# Fitting a minibinder to a Mycobacterium DUF5361 protein

The surface this binder covers is built from helices and a connecting loop, with hydrophobic side chains lying among acidic and basic ones. It belongs to a DUF5361 domain-containing protein from Mycobacterium, and the sequence shown may be just one domain.

Target sequence: MGRVRRYRAGGIVALTGILREHWGPVGGDLARAHWTWDDVGDGLPFNQFVQMVVYAPPGTAVYFAKNKGWTPDTYKLTDIGDGINWLIWAKTEDGMEGRNRPEPLWRPGDPIPEKQPTTTIRDYMRLVGMEGADDD

Starting minibinder, 87 residues: MTFEERIAEYAEELGYDLADVFVPVEPDEEVPKDKITRRQARYAIRLVLRVLQDEQGEDLDEEIVANAINYLAVLAEAEEEGEVEDD

The predicted pose of the binder on its target:
């Protein structure tokens, strides 16, 4: 009877969860670090592999996959976009009068917009000057 | 199919002799620490990771996943305590 004794470690549970959803990204991060799957448990100690995957930092494929494509740089670009929108607005008559300040761009962690596509369609119709784009 | 049967199937597929590379575990005992070679640990890890790779999706077998987690946890502990030795 070669049964493994039941034993739980928090890092192993996290590792298996990541592997089941992001096998490709883990393989990509291994290759980027010049490891292969055959090195895991040998040249790359298994506990080090667990740390590499579970605590994958920004810039890794695992981090990118877990955060749905957002990185710290994406946040910074969004901040720059906000700043540019503000600078453009400040040069307009509305900006000089303090009217119609630009809304911040959406970021993960902000409330998810519940707007329906019809709201987007109404914004488009209003932008192109079409009347009859009425309420919801 | 059980976890042990899955391991045996993948060992055959990869050409591993299960008796030489499988880390035996007693039902009421920790992994025999002094008997784990680096090759045995690597082969065991690869086989268990292969089992986990194939247990993706909605119809996963929770018992197989739990056994895989337990096996990896034992191997991680052996490595951490210096019980993985060169061949």
């Amino acid at each position: 009877m070669g049964r493994v004794r039941r034993y739980r470690a928090g890092g192993i549970v996290a590792l298996t969860g990541i592997l089941r959803e992001h096998w490709g990204p883990v393989g990509g991060d291994l290759a980027r670090a010049h490891w292969t799957w055959d090195d895991v448990g040998d040249g790359l100690p298994f506990n080090q592999f667990v740390q590499m995957v579970v605590y994958a930092p920004p810039g890794t494929a695992v981090y990118f996959a877990k955060n749905k494509g957002w990185t710290p740089d994406t946040y910074k670009l969004t901040d720059i976009g906000d700043g540019i929108n503000w600078l453009i607005w400040a040069k307009t008559e509305d900006g000089m009068e303090g009217r119609n300040r630009p809304e911040p761009l959406w970021r993960p962690g902000d409330p998810i917009p519940e707007k329906q596509p019809t709201t987007t369609i109404r914004d488009y119709m209003r932008l192109v000057g079409m009347e009859g784009a009425d309420d919801d | 199919m059980t976890f042990e049967e899955r391991i045996a199937e993948y060992a055959e597929e990869l050409g591993y002799d299960l008796a030489d590379v499988f880390v035996p575990v007693e039902p009421d005992e920790e992994v025999p620490k002094d008997k784990i070679t680096r090759r045995q640990a690597r082969y065991a890890i690869r086989l268990v990771l292969r089992v986990l790779q194939d247990e993706q999706g909605e119809d996963l077998d929770e018992e197989i996943v739990a056994n895989a987690i337990n096996y990896l946890a034992v191997l991680a502990e052996a490595e951490e305590e210096g019980e993985v030795e060169d061949d």

All structures and outcomes here are model predictions, so experiments might show something different.

The starting design, which is the first running best, meets the target mainly through its second and third helices. Helix 2 forms salt bridges with target D38 and D42 and lies against target T16, W23, W37 and F46. Helix 3 covers target I12, V13, T16 and F46 and hydrogen bonds to target N47.

## A to D at position 73 and A to L at position 76

Could you tell me whether these mutations improve the binder's affinity for the target?

Result: No, predicted affinity drops. Both sit in helix 3. Binder A73 only grazes target A9 and I12, whereas D73 presses a charged group against hydrophobic I12. Binder A76 touches target F46 and makes a backbone hydrogen bond to N47; L76 contacts I12, F46 and N47 but lacks that bond. Binder E79 also loses a hydrogen bond to target N47, although binder L49 gains contact with target V40. The lost bonds may outweigh the added packing, but neither mutation is isolated. Neither is kept.

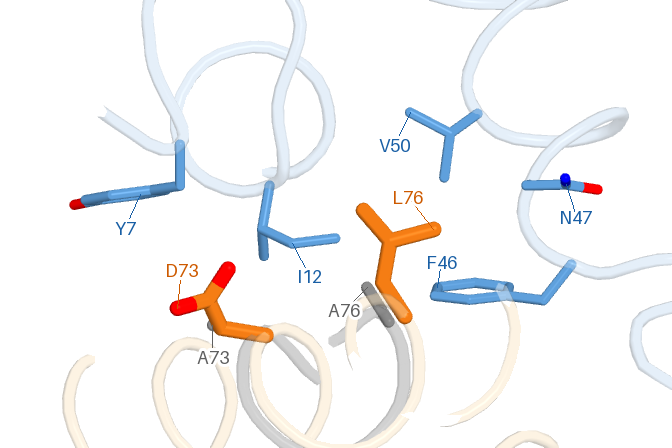
A to D at position 73 and A to L at position 76 near target I12, F46 and N47, with the old binder laid onto the new pose (old side chains gray, new orange, target blue). The close-ups each come from a single predicted structure, whose polar contacts are dashed; some don't hold up in repeat predictions, and the text doesn't count them.

## A to I at position 76

Is it true, as my colleague thinks, that this variant binds more poorly than the running best?

Result: Yes, predicted binding is far weaker. Binder A76 fits against target F46 with its backbone bonded to N47, but with isoleucine no reliable complex emerges. A bulky side chain that branches next to the backbone probably crowds this close approach. Alanine stays.

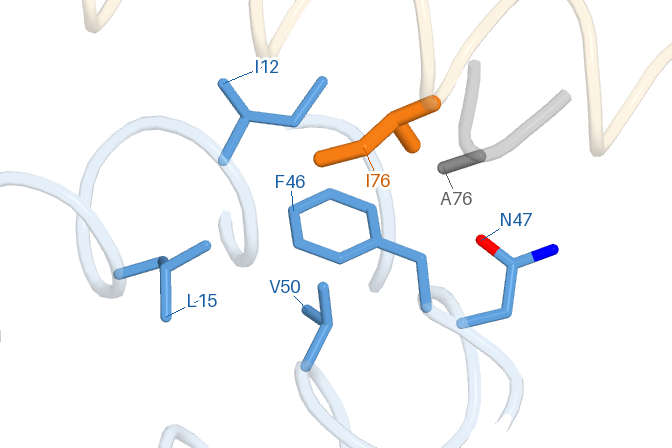
A to I at position 76, with target I12, L15, F46 and N47.

## E to R at position 77

What does this charge reversal do to the interaction with the target?

Result: Nothing notable; the modelled interaction holds. Binder E77, in helix 3, rests on target Y7, while R77 finds no lasting partner. That contact appears to contribute little. The running best keeps E77.

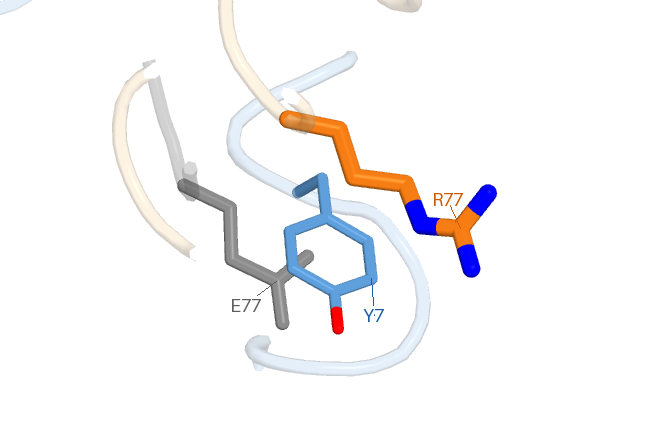
E to R at position 77, beside target Y7.

## R to E at position 42, Q to E at position 53 and L to H at position 72

How's binding affected by these three mutations?

Result: Negatively, and by a large predicted margin. In the running best, binder R42 forms a salt bridge with target D42, binder Q53 lies on target W23, and binder L72 packs against target I12 and F46. The variant cannot be placed with confidence. An acid facing an aspartate and a polar ring on a hydrophobic patch are both plausible causes, though their effects cannot be separated. All three are dropped.

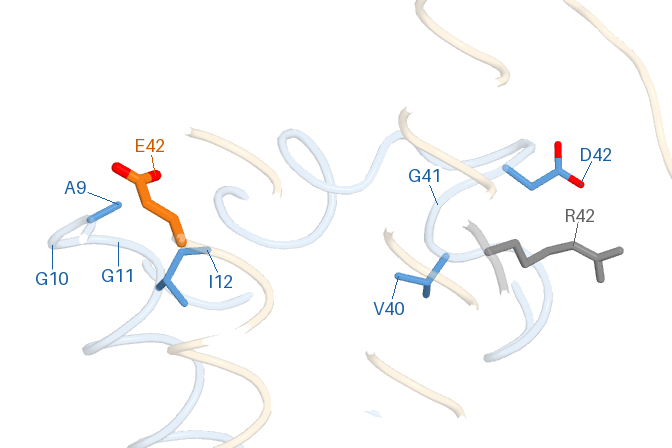
R to E at position 42 near target V40, G41 and D42, with the variant laid onto the earlier design's pose.

## E to N at position 26 and E to D at position 30

Up, down, or flat: binding after this pair of loop mutations?

Result: Flat, as computed. Binder position 26 has no stable contact with either side chain. Binder E30 touches target R5, and the shorter D30 gives up that contact at no evident cost. The running best is unchanged.

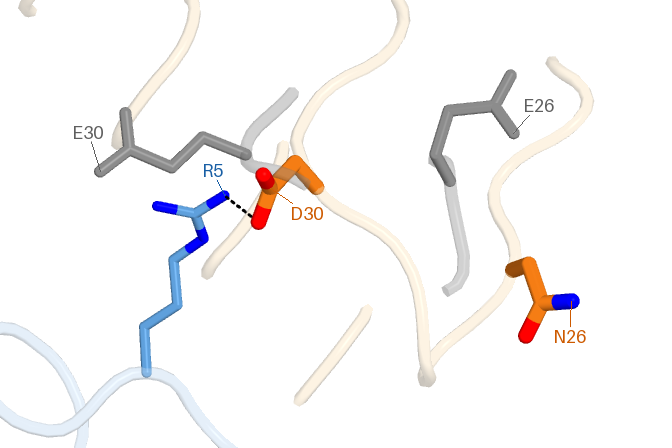
E to N at position 26 and E to D at position 30, with target R5.

## E to D at position 30, A to V at position 66 and E to Y at position 80

Is this combination harmful or helpful to the complex?

Result: Very harmful, the prediction says, and no dependable pose remains. Beforehand, binder E30 touches target R5, while in helix 3 binder A66 has no steady partner and E80 just brushes target N47. Since D30 is tolerated in the previous design, suspicion falls on V66, which suits a helix less well than alanine, or on the bulky Y80. None carries forward.

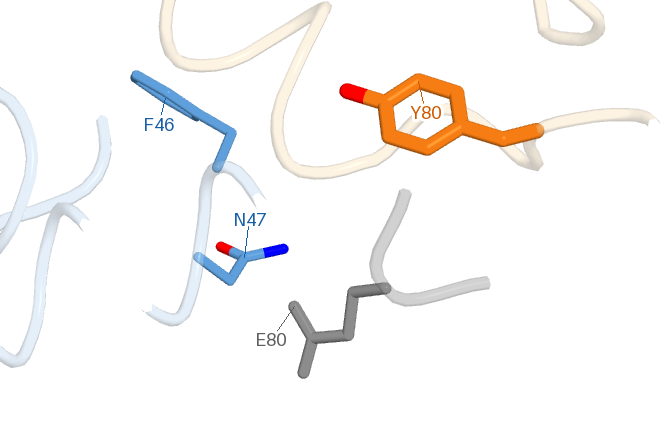
E to Y at position 80 near target F46 and N47, with the variant laid onto the earlier design's pose.

## R to H at position 42, R to T at position 46 and E to V at position 79

Would you tell me whether these mutations improve affinity?

Result: No, expected affinity falls sharply. Binder R42 and R46 pair with target D42 and D38, respectively, and binder E79 hydrogen bonds to target F46 and N47. The variant has no trustworthy pose. Its shorter, largely uncharged side chains would struggle to reproduce those interactions, but this design cannot show which loss matters most. It is set aside.

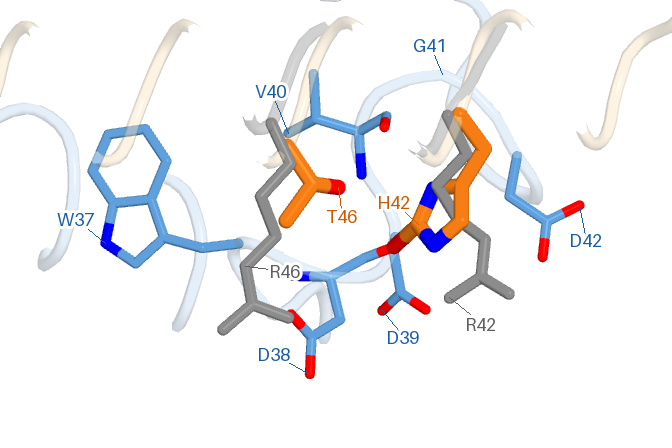
R to H at position 42 and R to T at position 46, with target W37 through D42.

## N to A at position 70, A to P at position 76 and E to Q at position 77

My colleague thinks this variant binds more poorly than the running best. Is that so?

Result: Yes, it is predicted to bind much more poorly. In helix 3, binder N70 originally skims target V4 and R5, binder A76 meets target F46 and N47, and binder E77 touches target Y7. No convincing placement survives the mutations. Proline may distort the helix where its backbone bonds to N47, though it is not tested alone. The running best stands.

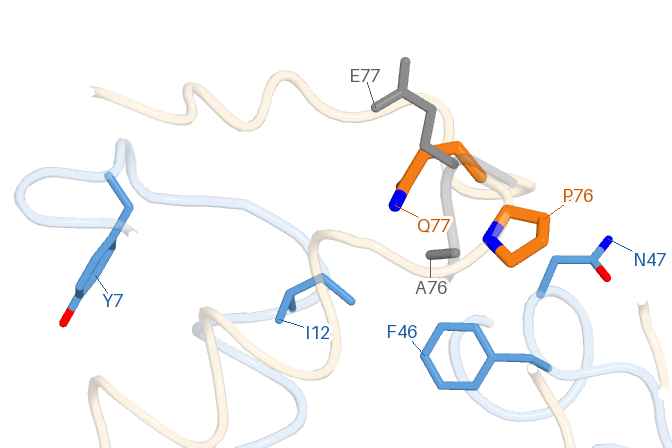
A to P at position 76 and E to Q at position 77, with target Y7, I12, F46 and N47.

## P to Y at position 27 and I to Y at position 69

What do these two tyrosines do to the interaction?

Result: They loosen the modelled interaction. Binder P27, in a loop, hardly reaches target M1, and Y27 has no steady contact. In helix 3, binder I69 sits on target I12, V13 and T16, whereas Y69 lies on T16, L19 and R20. The binder shifts: helix 2 gains contacts with target W23, V40 and G41, but binder L52 leaves target T16, and binder Q56 and L60 leave target R20. The ring at position 69 may be too large for the original site. Neither mutation is kept.

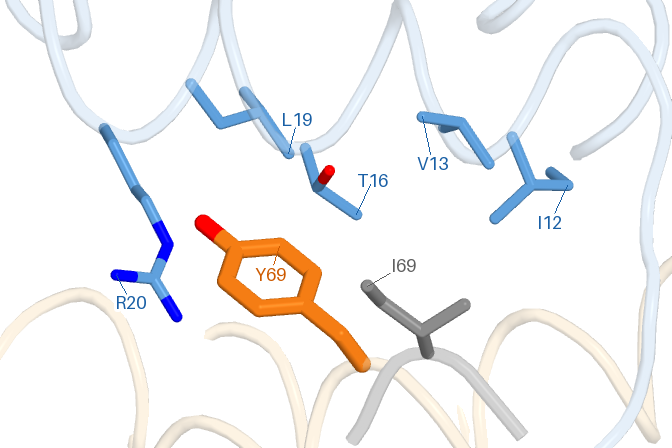
I to Y at position 69, with target I12, V13, T16, L19 and R20.

## A to E at position 66

How's binding affected by a glutamate here?

Result: Negatively, according to the prediction. Neither alanine nor glutamate at this helix 3 position holds a contact with the target, so the contacts do not explain the drop. The binder keeps A66.

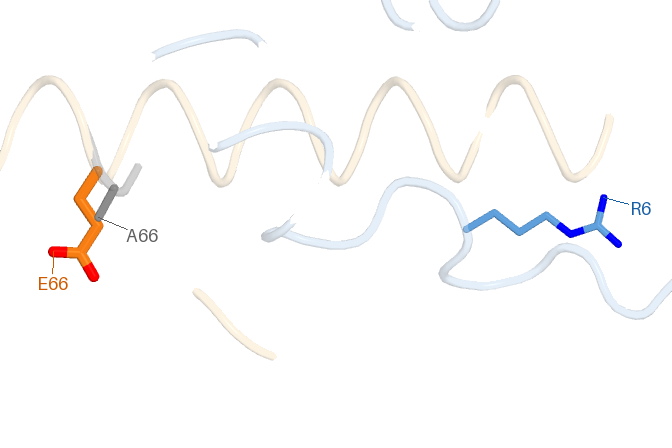
A to E at position 66, with target R6.

## E to V at position 79

Up, down, or flat: binding after this mutation alone?

Result: Down, and the predicted fall is large. Binder E79, in helix 3, nestles against target P45, F46 and N47, hydrogen bonding to the backbone of F46 and N47 and to the N47 side chain. Valine's side chain can form no such bonds, which probably explains why the variant finds no reliable pose. E79 stays.

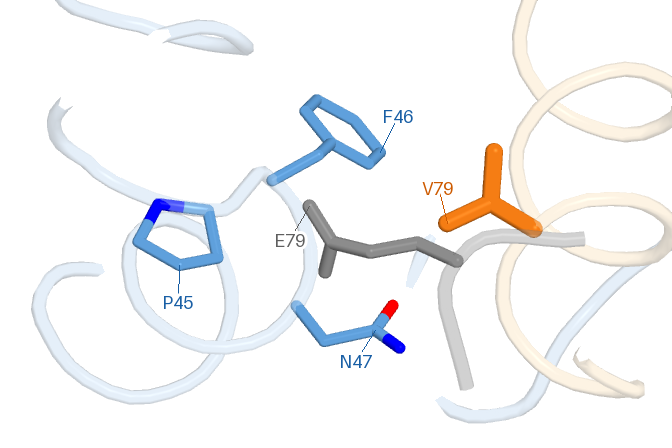
E to V at position 79, with target P45, F46 and N47.

## R to K at position 42 and Q to R at position 53

Are these helix 2 mutations harmful or helpful to the complex?

Result: Helpful, as modelled. Binder K42 preserves the salt bridge to target D42, and binder R53 lies on target W23 just as glutamine does. Arginine's positive charge can interact favorably with an aromatic ring, but the contact partners are unchanged and neither mutation can be credited alone. Both enter the new running best.

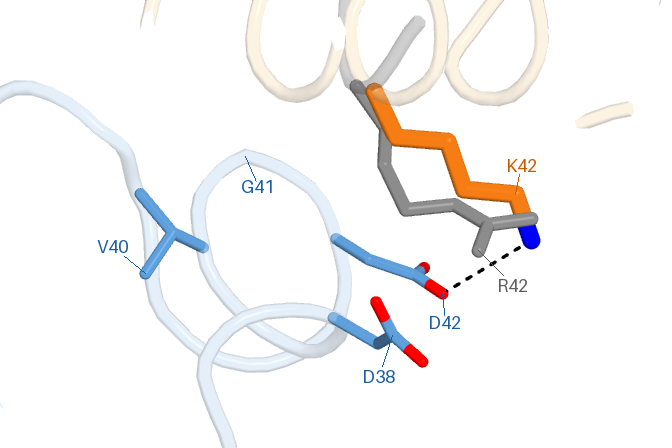
R to K at position 42, with target D38, V40, G41 and D42.

## D to W at position 28, A to P at position 76 and E to D at position 77

Could you say whether this set improves affinity?

Result: No, computed affinity drops. Binder loop position 28 has no steady contact before or after. Binder P76 loses alanine's hold on target F46 and N47, while binder D77 gains a hydrogen bond to N47 where E77 has no stable partner. The pose moves: binder R46 and R50 gain salt bridges to target D42 and D38, but binder K42 loses its own, and packing on target I12 and T16 is reduced. Proline is again a likely but unproven cause. None is retained.

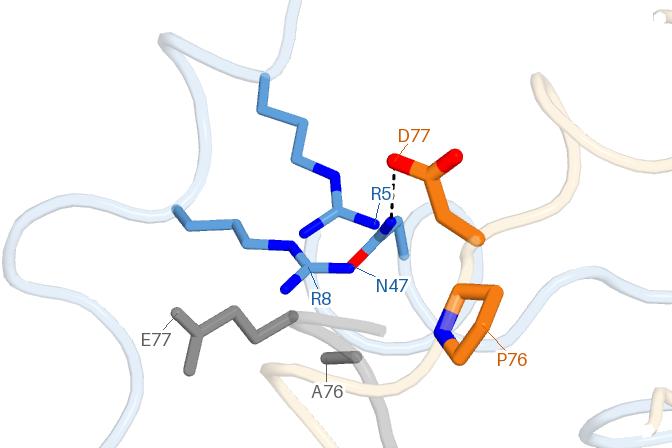
A to P at position 76 and E to D at position 77 near target R5, R8 and N47, with the old binder laid onto the new pose.

## T to S at position 2, A to S at position 19 and I to T at position 69

Is my colleague correct that this variant binds more poorly than the running best?

Result: No, it is predicted to bind more strongly. Binder positions 2 and 19 lie in loops, without steady target contacts in either design. Binder T69 keeps isoleucine's packing on target I12, V13 and T16, and adds a hydrogen bond to T16. Salt bridges also appear from binder R46, R50 and E62 to target D42, D38 and R20, respectively, while binder L52 leaves T16. Threonine, branched like isoleucine but bearing a hydroxyl, plausibly suits this partly polar patch, though the serines may contribute. All three join the running best.

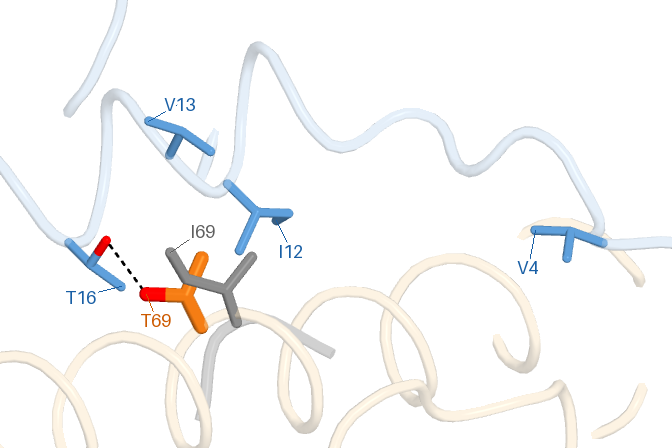
I to T at position 69, with target V4, I12, V13 and T16.

## A to S at position 41

What does this added hydroxyl do to the interaction?

Result: It tightens the predicted interaction. Binder position 41 lies in helix 2 next to K42, but neither alanine nor serine makes lasting contact with the target, so the contacts leave the gain unexplained. S41 is carried forward.

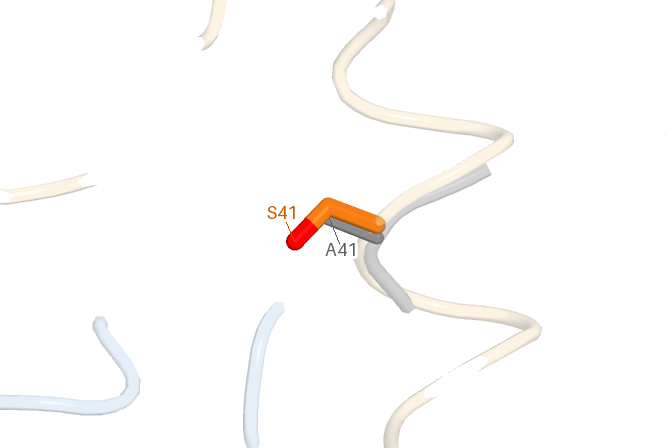
A to S at position 41, with no target residue close enough to be drawn.

## A to G at position 76 and E to Q at position 80

How's binding affected by this pair in helix 3?

Result: It isn't, really, in the prediction. Binder G76 gives up alanine's packing on target I12 and F46 but retains the backbone hydrogen bond to N47. Binder E80 forms a salt bridge with target R8 in the running best, whereas Q80 only grazes target Y7 and N47. This suggests that close backbone approach matters more here than the lost contacts. Neither mutation is adopted.

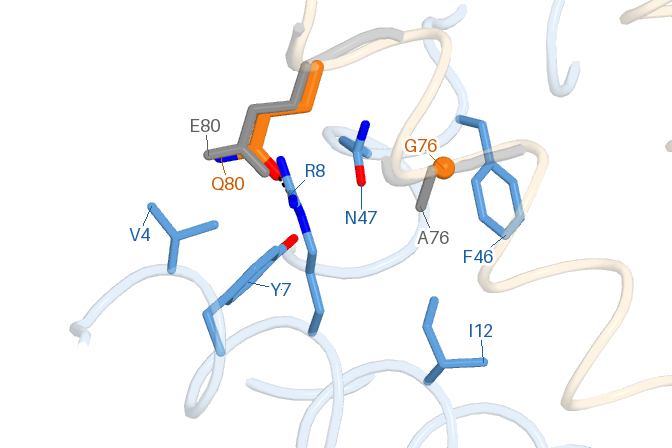
A to G at position 76 and E to Q at position 80, with target Y7, R8, I12, F46 and N47.

## Which design comes out best?

The overall best combines T to S at position 2, A to S at position 19, A to S at position 41, R to K at position 42, Q to R at position 53 and I to T at position 69. It is predicted to bind far better than the start, with a confidently modelled interface.

Final sequence: MSFEERIAEYAEELGYDLSDVFVPVEPDEEVPKDKITRRQSKYAIRLVLRVLRDEQGEDLDEEIVANATNYLAVLAEAEEEGEVEDD

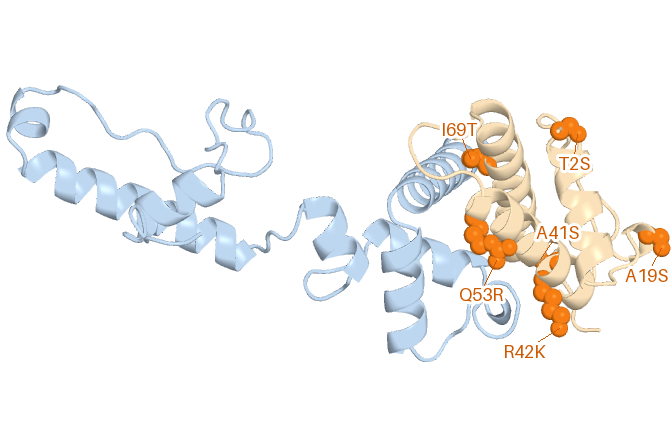
The whole final complex, with the target pale blue, the binder pale orange and side chains that differ from the start as orange spheres.

## What does this target want from a binder?

On binder helix 3, the predictions favor glutamate at position 79 to hydrogen bond with target F46 and N47, and a small residue at 76 whose backbone can reach N47. The best design covers the target's hydrophobic I12, V13 and F46 with binder T69, L72, A73 and A76, the threonine also bonding to target T16.

On helix 2, they favor positive side chains at 42, 46 and 50 facing target D38 and D42, hydrophobic ones at 45 and 49, and arginine at 53 against target W23, although none of these is tested alone. Serine at 41 helps for reasons the contacts do not reveal.

The predictions argue against valine at binder position 79, isoleucine at 76 and glutamate at 66. Combined mutations also cast doubt on leucine or proline at 76, tyrosine at 69, polar residues at 72 and 73, and removing positive charge opposite the target's aspartates.